Student: The target is a cyclophilin TM1367-like domain-containing protein from Alphaproteobacteria.

Target sequence: MQKKIKIEFLNNFIIVELDNTDTAKEIWDACPIKSVTNTWGKEIYFETGIKVVKEKSAKDIINLGEIAFWVEGSSIAIGFGATPISKVDEIRLVTKANIIGKTKSDLSILEVVNSGEIVIVDRIY

Starting antibody Fv, numbered sequentially along each chain: VH: EVQLVQSGAEVKKPGESLKISCKGSGYDVTKSSIGWVRQMPGKGLEWMGMIYFSYSVTYYSEKFKVQVTISADKSISTAYLQWSSLKASDTAMYYCARMIYGKGQTFDYWGQGTLVTVSS VL: DIVMTQTPLSLSVTPGQPASISCRSSQSLLDRYGPTRLHWYLQKPGQSPQLLIYEVSNRASGVPDRFSGSGSGTDFTLKISRVEAEDVGVYYCMQLRNGRATFGQGTKVEIK

Here is the predicted structure of the unmutated complex.
């Protein structure tokens, strides 16, 4: 019923409850996904190969725990704090991105994720 | 202090199998990957593929993905390049090179090379 | 597969003169958030390749400041402001994206 994915890093993981959007469905169907992380301030992103269009509800300022999809880079994006373009305490992405789901996992564990690591996304049944 | 030490030169006949090795030391191997690079006599560098020690994830060049197997044994900090059946055209120098997480995603240290000669 | 094309393939330089090597990719290497994964390596005669420039323009440890890199998107350049005898060898550009790398064909630099 509620579709969930696990995003697994070197030593840690988060659980994401997927929304019922076209982008979230594409991510579900593409699992398992293996990719290499990139970092940008307090944001982790990685390519998926998924091609979608930007959704009407796309936004560039997100709430902690929202998981985004950067359409132009075909990437899942996880903002967990200030990025280089953030104002005040906001989590600001470089462009409007589709929101694919939310996590209740502790995102402070992402502080130790380095660029160039393996990340694995897979379904949880 | 970072070192990548490769196994010694090999002289083989067509059809024989071969497994060459690359042992890393002086750094945390679990936060790294090892790439394999071929250099045919008088030719340039060709990336063959790469293995990340985390989850033993491999990436292959399309040219090489059915010709070789890349593997690793993280308990001894060693990556391998393996052929099931060598051809004369496999005669080349083979380098390993490392990438370390968080350091620009580039091959910053290289092994000394393993010369493989395949002839009748 | 991203194809990397170097020009020239061979370069003969009078000592003390500048040298310039071009590297062009078949697709843009622009990463809007982070550094472009375009690197330069030097292979001196009889030696393993060594890292020279990483992420377009950063010199690796111990690399003299006569070496500089520049470029963006699909076009990248390595410059040597004054070529010395020790700079002889083959220069390679390399791109890396999502765990997959591609080398250019190499540029052989010789002293006249």
């Amino acid at each position: 019923m509620q579709k969930k994915i696990k995003i697994e890093f070197l030593n840690n993981f988060i659980i994401v409850e997927l929304d019922n959007t076209d982008t979230a469905k594409e991510i579900w169907d593409a699992c398992p996904i293996k990719s290499v992380t990139n970092t940008w301030g307090k944001e982790i992103y990685f390519e998926t190969g998924i091609k979608v269009v930007k959704e009407k509800s796309a936004k560039d300022i997100i709430n902690l725990g929202e998981i985004a999809f950067w359409v132009e880079g075909s990437s899942i994006a996880i903002g967990f704090g200030a990025t280089p373009i953030s104002k005040v305490d906001e989590i600001r992405l470089v462009t409007k991105a589709n929101i694919i789901g939310k996590t209740k996992s502790d995102l402070s564990i992402l502080e130790v994720v380095n660029s160039g690591e393996i990340v694995i996304v897979d379904r949880i049944y | 202090e970072v070192q990548l030490v490769q196994s010694g030169a090999e002289v083989k006949k067509p059809g024989e199998s071969l497994k060459i090795s690359c042992k890393g030391s002086g750094y945390d191997v679990t936060k790294s990957s090892i790439g394999w690079v071929r250099q045919m006599p008088g030719k340039g560098l060709e990336w063959m593929g790469m293995i990340y020690f985390s989850y033993s994830v491999t990436y292959y060049s399309e040219k090489f993905k059915v010709q070789v197997t890349i593997s690793a044994d993280k308990s001894i900090s060693t990556a391998y390049l393996q052929w099931s059946s060598l051809k004369a055209s496999d005669t080349a120098m083979y380098y390993c090179a490392r990438m370390i997480y968080g350091k620009g995603q580039t091959f910053d240290y290289w092994g000394q090379g393993t010369l493989v000669t395949v002839s009748s | 597969d991203i194809v990397m094309t170097q020009t020239p393939l061979s370069l003969s330089v009078t000592p003390g003169q500048p040298a310039s090597i071009s590297c062009r990719s078949s697709q843009s290497l622009l990463d809007r958030y982070g550094p472009t994964r375009l690197h330069w390596y030097l292979q001196k005669p009889g030696q393993s390749p060594q890292l020279l420039i990483y992420e377009v323009s950063n010199r690796a440890s111990g690399v003299p400041d006569r070496f500089s890199g520049s470029g963006s998107g699909t076009d990248f350049t390595l410059k040597i402001s004054r070529v010395e005898a020790e700079d002889v060898g083959v220069y390679y550009c390399m791109q890396l994206r999502n765990g997959r790398a591609t080398f250019g064909q190499g540029t052989k630099v010789e002293i006249k």

Tutor: Every structure and outcome here reflects a computed view of the interface rather than a laboratory measurement.

Student: Would you expect heavy G102->H to loosen the antibody's hold?

Tutor: Yes, the predicted hold loosens greatly. This CDR-H3 glycine makes a backbone-to-backbone hydrogen bond with target S115, and the histidine mutant has no reliable placement. Such a close approach may leave little room for a side chain.

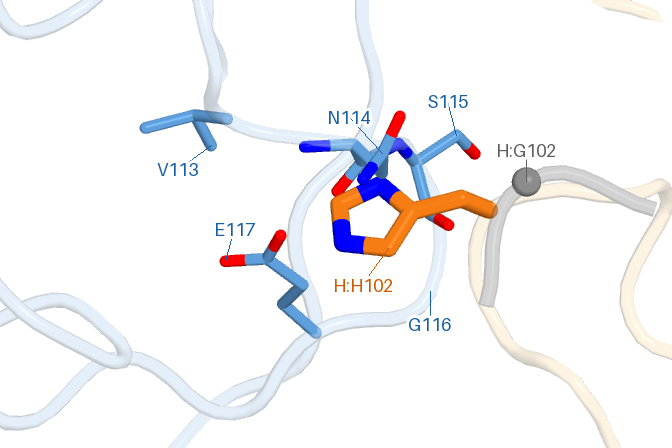
Heavy G102->H is overlaid on the baseline pose near target N114, S115 and G116, with the old side chain gray, the new one orange and target residues blue. Each close-up shows one of several predicted models, with close polar atoms joined by dashes; only those that persist from model to model count as bonds in the text.

Student: Explain briefly how heavy Q105->Y changes binding.

Tutor: It erodes predicted binding. The glutamine, also in CDR-H3, hydrogen-bonds to target S115 and rests against G116. With tyrosine the arrangement becomes uncertain, perhaps because a rigid ring cannot reproduce that bond.

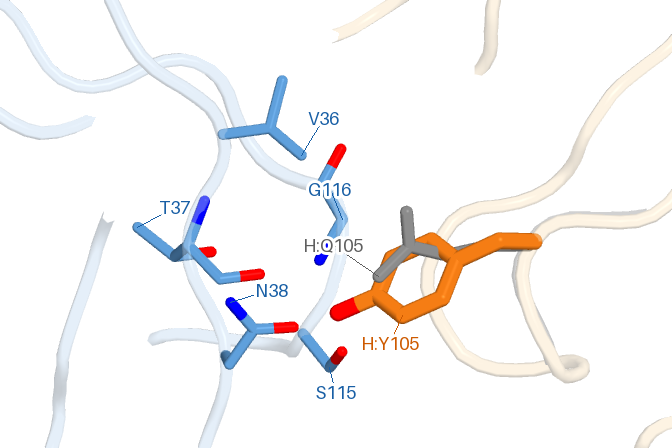
Heavy Q105->Y is overlaid on the baseline pose near target N38, S115 and G116.

Student: Is binding preserved, improved or reduced following heavy Y52->V?

Tutor: Sharply reduced, in the prediction. The CDR-H2 tyrosine lies against target I118. Valine is hydrophobic but probably too short to cover that isoleucine, and no convincing complex emerges.

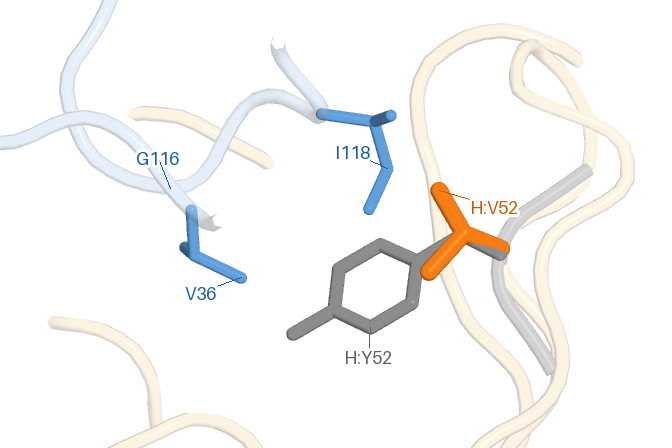
Heavy Y52->V is overlaid on the baseline pose near target V36, G116 and I118.

Student: Can you tell me how binding shifts, if at all, with heavy V57->M?

Tutor: Modelled binding shifts far downward. This CDR-H2 valine also touches target I118. The methionine mutant cannot be placed with confidence, which suggests that a compact shape matters as well as hydrophobicity.

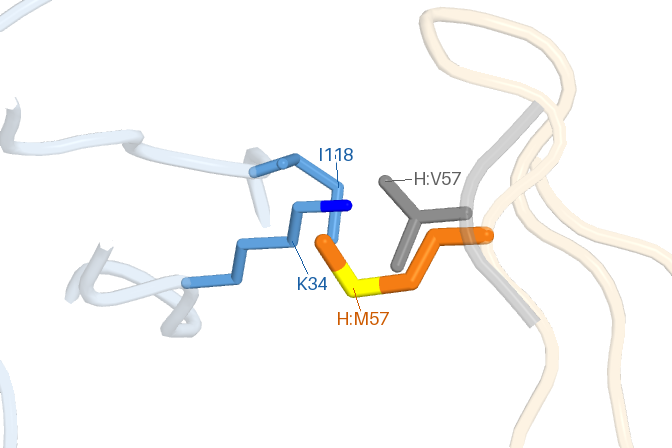
Heavy V57->M is shown with target K34 and I118.

Student: Does heavy Q105->H favour binding or disfavour it?

Tutor: It strongly disfavours predicted binding. Histidine can form hydrogen bonds, but its ring may hold the polar atoms out of position for target S115. No dependable pose replaces the glutamine's contacts.

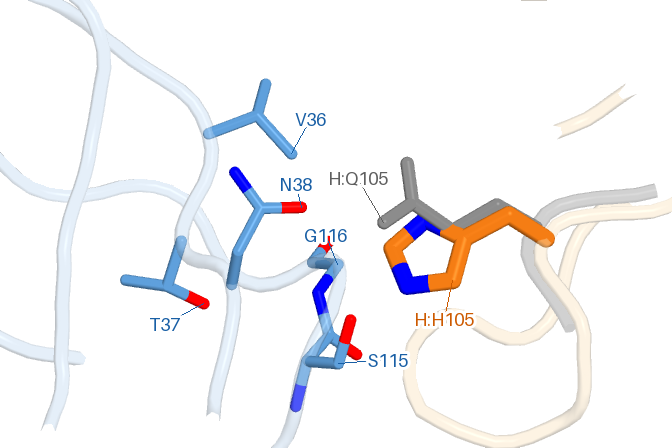
Heavy Q105->H is superimposed on the baseline beside target N38, S115 and G116.

Student: Evaluate the effect of heavy Q105->N on affinity.

Tutor: Predicted affinity decreases steeply, and the binding geometry is unresolved. Asparagine keeps the amide but is one carbon shorter, so it may not reach target S115. Together with the two ring substitutions, this points to a need for glutamine's length and flexibility.

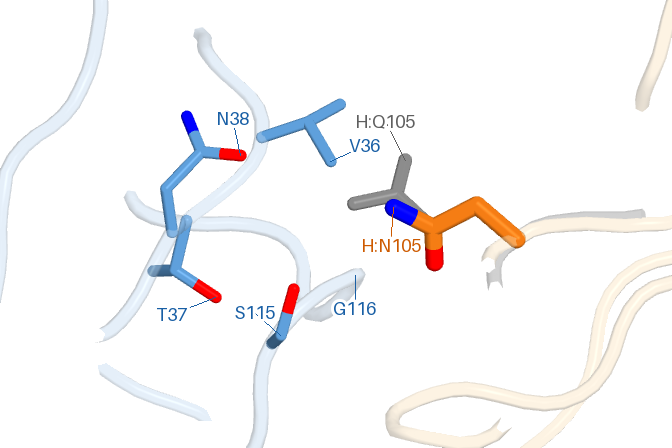
Heavy Q105->N is superimposed on the baseline beside target N38, S115 and G116.

Student: Would you expect heavy K31->W to loosen the hold?

Tutor: Yes, the computed hold is much looser. The CDR-H1 lysine leans on target L10, presumably through its hydrocarbon stem. Tryptophan yields no trustworthy pose, possibly because its broad ring does not fit where a flexible chain does.

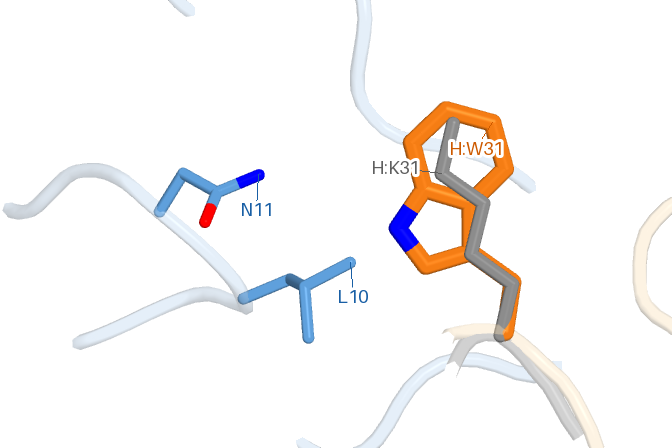
Heavy K31->W is overlaid on the baseline pose near target L10 and N11.

Student: How does light N98->Y change binding?

Tutor: It severely erodes predicted binding. This CDR-L3 asparagine hydrogen-bonds to target S35 and the backbone of V36. A small amide suits that strand, whereas tyrosine probably overshoots it, although the mutant's own contacts are uncertain.

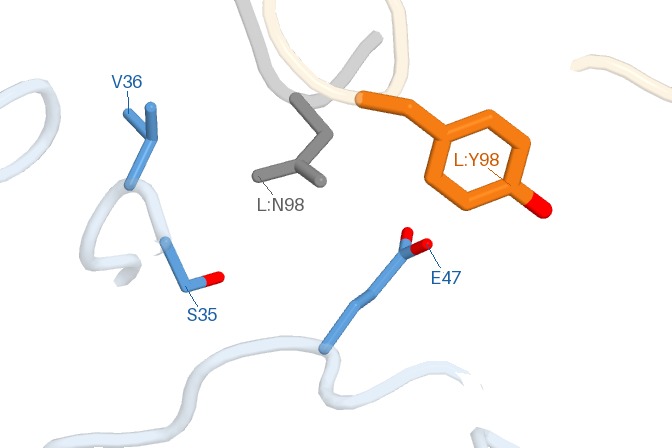
Light N98->Y is overlaid on the baseline pose near target S35, V36 and E47.

Student: Is binding preserved, improved or reduced after heavy Y55->I?

Tutor: Greatly reduced, as modelled. The CDR-H2 tyrosine lies across target E8, I118 and I120, and hydrogen-bonds to E8 and the backbone of F9. Isoleucine gives no settled pose. It lacks both ring and hydroxyl, so this mutant alone cannot say which matters.

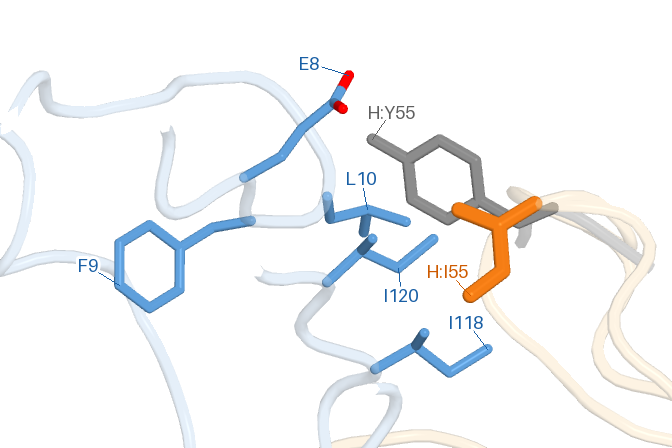
Heavy Y55->I is shown with target E8, F9, I118 and I120.

Student: How does binding shift, if at all, with light R37->A?

Tutor: It is predicted to shift far downward. The CDR-L1 arginine hydrogen-bonds to target S115, which alanine's methyl group cannot do. That loss may be why the complex becomes poorly defined.

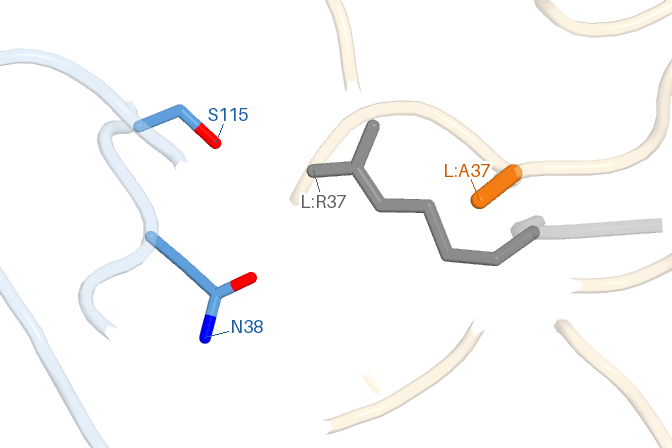
Light R37->A is shown with target N38 and S115.

Student: Does heavy G102->Q favour binding or disfavour it?

Tutor: It disfavours computed binding, though less severely than histidine. The placement is again doubtful, consistent with side chains hindering the backbone bond to target S115. The starting design is still the baseline.

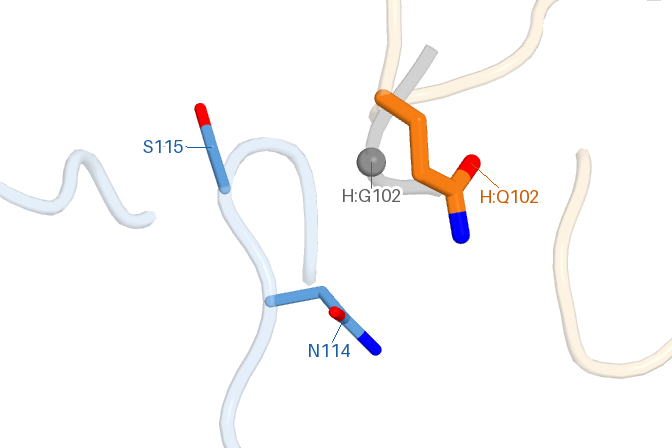
Heavy G102->Q is superimposed on the baseline beside target N114 and S115.

Student: Evaluate the effect of heavy Y55->F on affinity.

Tutor: Predicted affinity increases, and this mutant becomes the baseline. The hydrogen bonds to target E8 and F9 disappear, but the ring keeps its contacts with E8, I118 and I120 and also presses against F9. Given the isoleucine result, the aromatic ring seems to be what counts. The hydroxyl's bonds may not repay the cost of removing it from water.

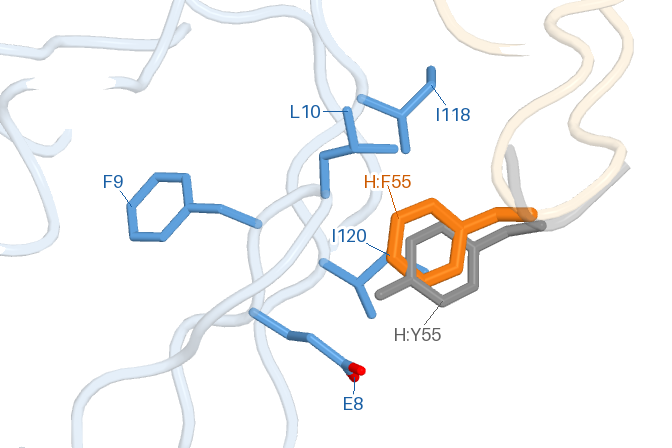
Heavy Y55->F is shown with target E8, F9, I118 and I120.

Student: Would you expect light R97->H to loosen the hold?

Tutor: No, the predicted hold is about the same. The CDR-L3 arginine forms a salt bridge with target E47, while histidine hydrogen-bonds to that glutamate and sits against it. The exchange appears roughly even, and the baseline keeps arginine.

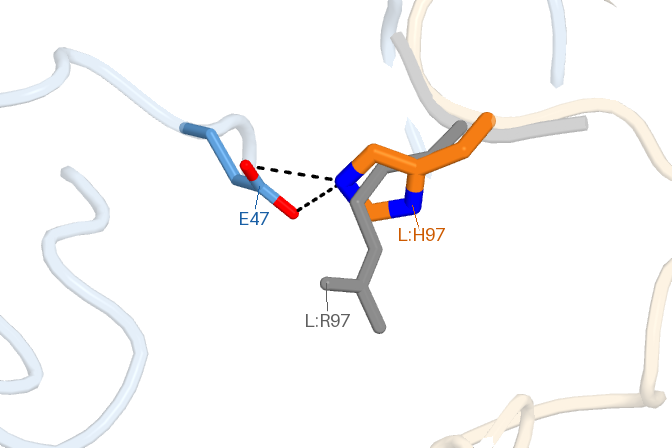
Light R97->H is shown with target E47.

Student: Explain briefly how heavy T30->I changes binding.

Tutor: It boosts predicted binding and joins heavy Y55->F in the baseline. Both threonine and isoleucine only graze target L10 from CDR-H1, while elsewhere heavy Y101 gains contact with target N114. A more hydrophobic neighbour might suit the leucine, but the contacts do not clearly explain the gain.

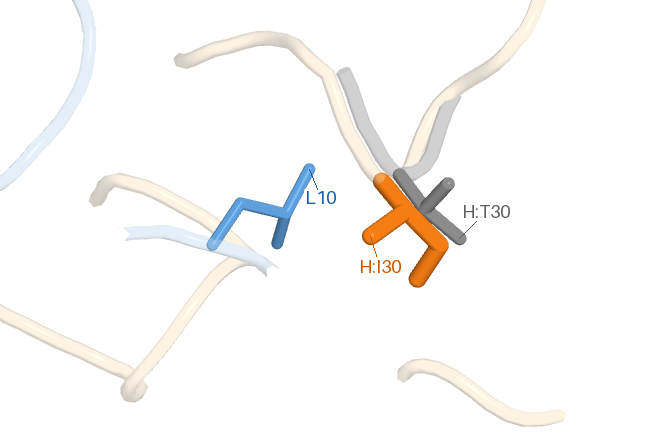
Heavy T30->I is shown with target L10.

Student: Is binding preserved, improved or reduced following heavy V57->E?

Tutor: Heavily reduced in the prediction, so valine stays. Glutamate still touches target I118 and adds a salt bridge with K34, and heavy Y59 now meets target I118 too. These contacts do not account for the drop. A charge beside isoleucine may be costly, and glutamate, like methionine, may be too long here.

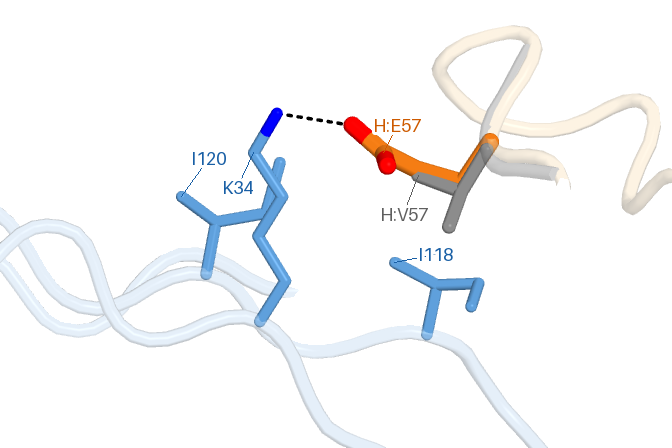
Heavy V57->E is shown with target K34, I118 and I120.

Student: Can you tell me how binding shifts with light Y33->P?

Tutor: Modelled binding shifts upward, and the substitution enters the baseline. The CDR-L1 tyrosine contacts target W40, E43, Y45, W70 and V94, hydrogen-bonding to E43 and, through a backbone bond, to W40. Proline gives up E43 but keeps the other packing, and the backbone hydrogen bond now involves Y45.

Nearby, light D31 loses its hydrogen bond to target Y45, while light R32 settles against target Y45 and E47 and forms a salt bridge with the latter. Proline restricts the backbone, so it may hold the loop in a shape that suits this aromatic patch.

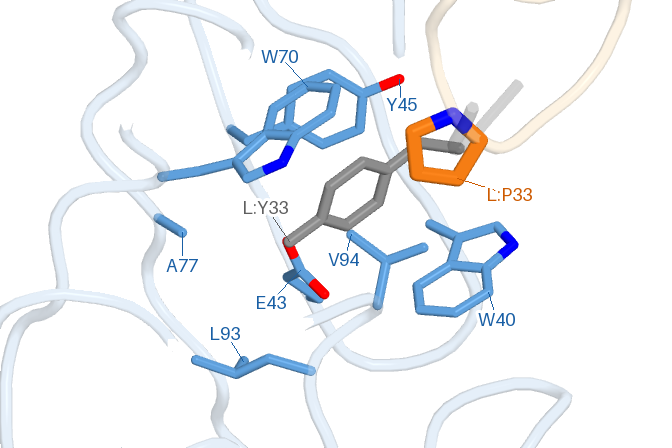
Light Y33->P is shown with target W40, E43, Y45, W70 and V94.

Student: Which design comes out best overall?

Tutor: The one carrying heavy T30->I/Y55->F and light Y33->P. It is predicted to bind far better than the start, with a confidently modelled interface.

Its sequence: VH: EVQLVQSGAEVKKPGESLKISCKGSGYDVIKSSIGWVRQMPGKGLEWMGMIYFSFSVTYYSEKFKVQVTISADKSISTAYLQWSSLKASDTAMYYCARMIYGKGQTFDYWGQGTLVTVSS VL: DIVMTQTPLSLSVTPGQPASISCRSSQSLLDRPGPTRLHWYLQKPGQSPQLLIYEVSNRASGVPDRFSGSGSGTDFTLKISRVEAEDVGVYYCMQLRNGRATFGQGTKVEIK

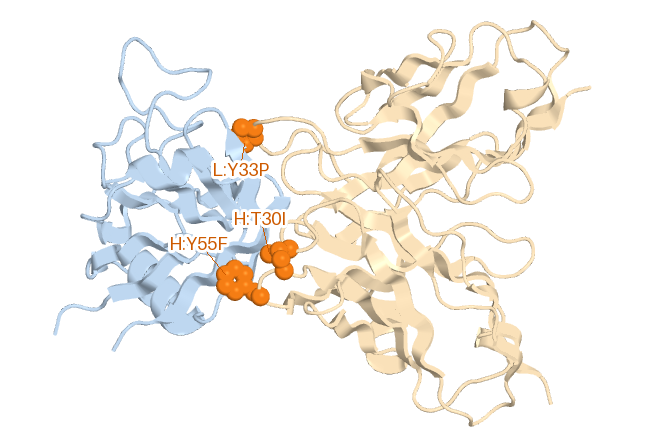
The whole final complex shows the target in pale blue and the antibody in pale orange, with the side chains of heavy I30, heavy F55 and light P33 as orange spheres.

Student: What does this target want from a binder?

Tutor: The predictions favour closely fitted hydrophobic cover around target L10, I118 and I120. On the heavy chain, that means tyrosine at 52, phenylalanine at 55 and compact valine at 57, with isoleucine at 30 and lysine at 31 both against target L10 in the final model.

At target S115, they favour precise hydrogen bonding from heavy G102, heavy Q105 and light R37. Light N98 supplies a small amide for target S35 and V36. The target's W40, Y45 and W70 patch suits proline at light 33, while target E47 pairs with light R32 and light R97, where histidine scores no differently in practice when tried.

They argue against adding bulk at heavy 31, heavy 102 or light 98, removing the rings at heavy 52 or 55, replacing heavy Q105, and truncating light R37. Longer or charged side chains at heavy 57 also fare poorly, even when they add a salt bridge.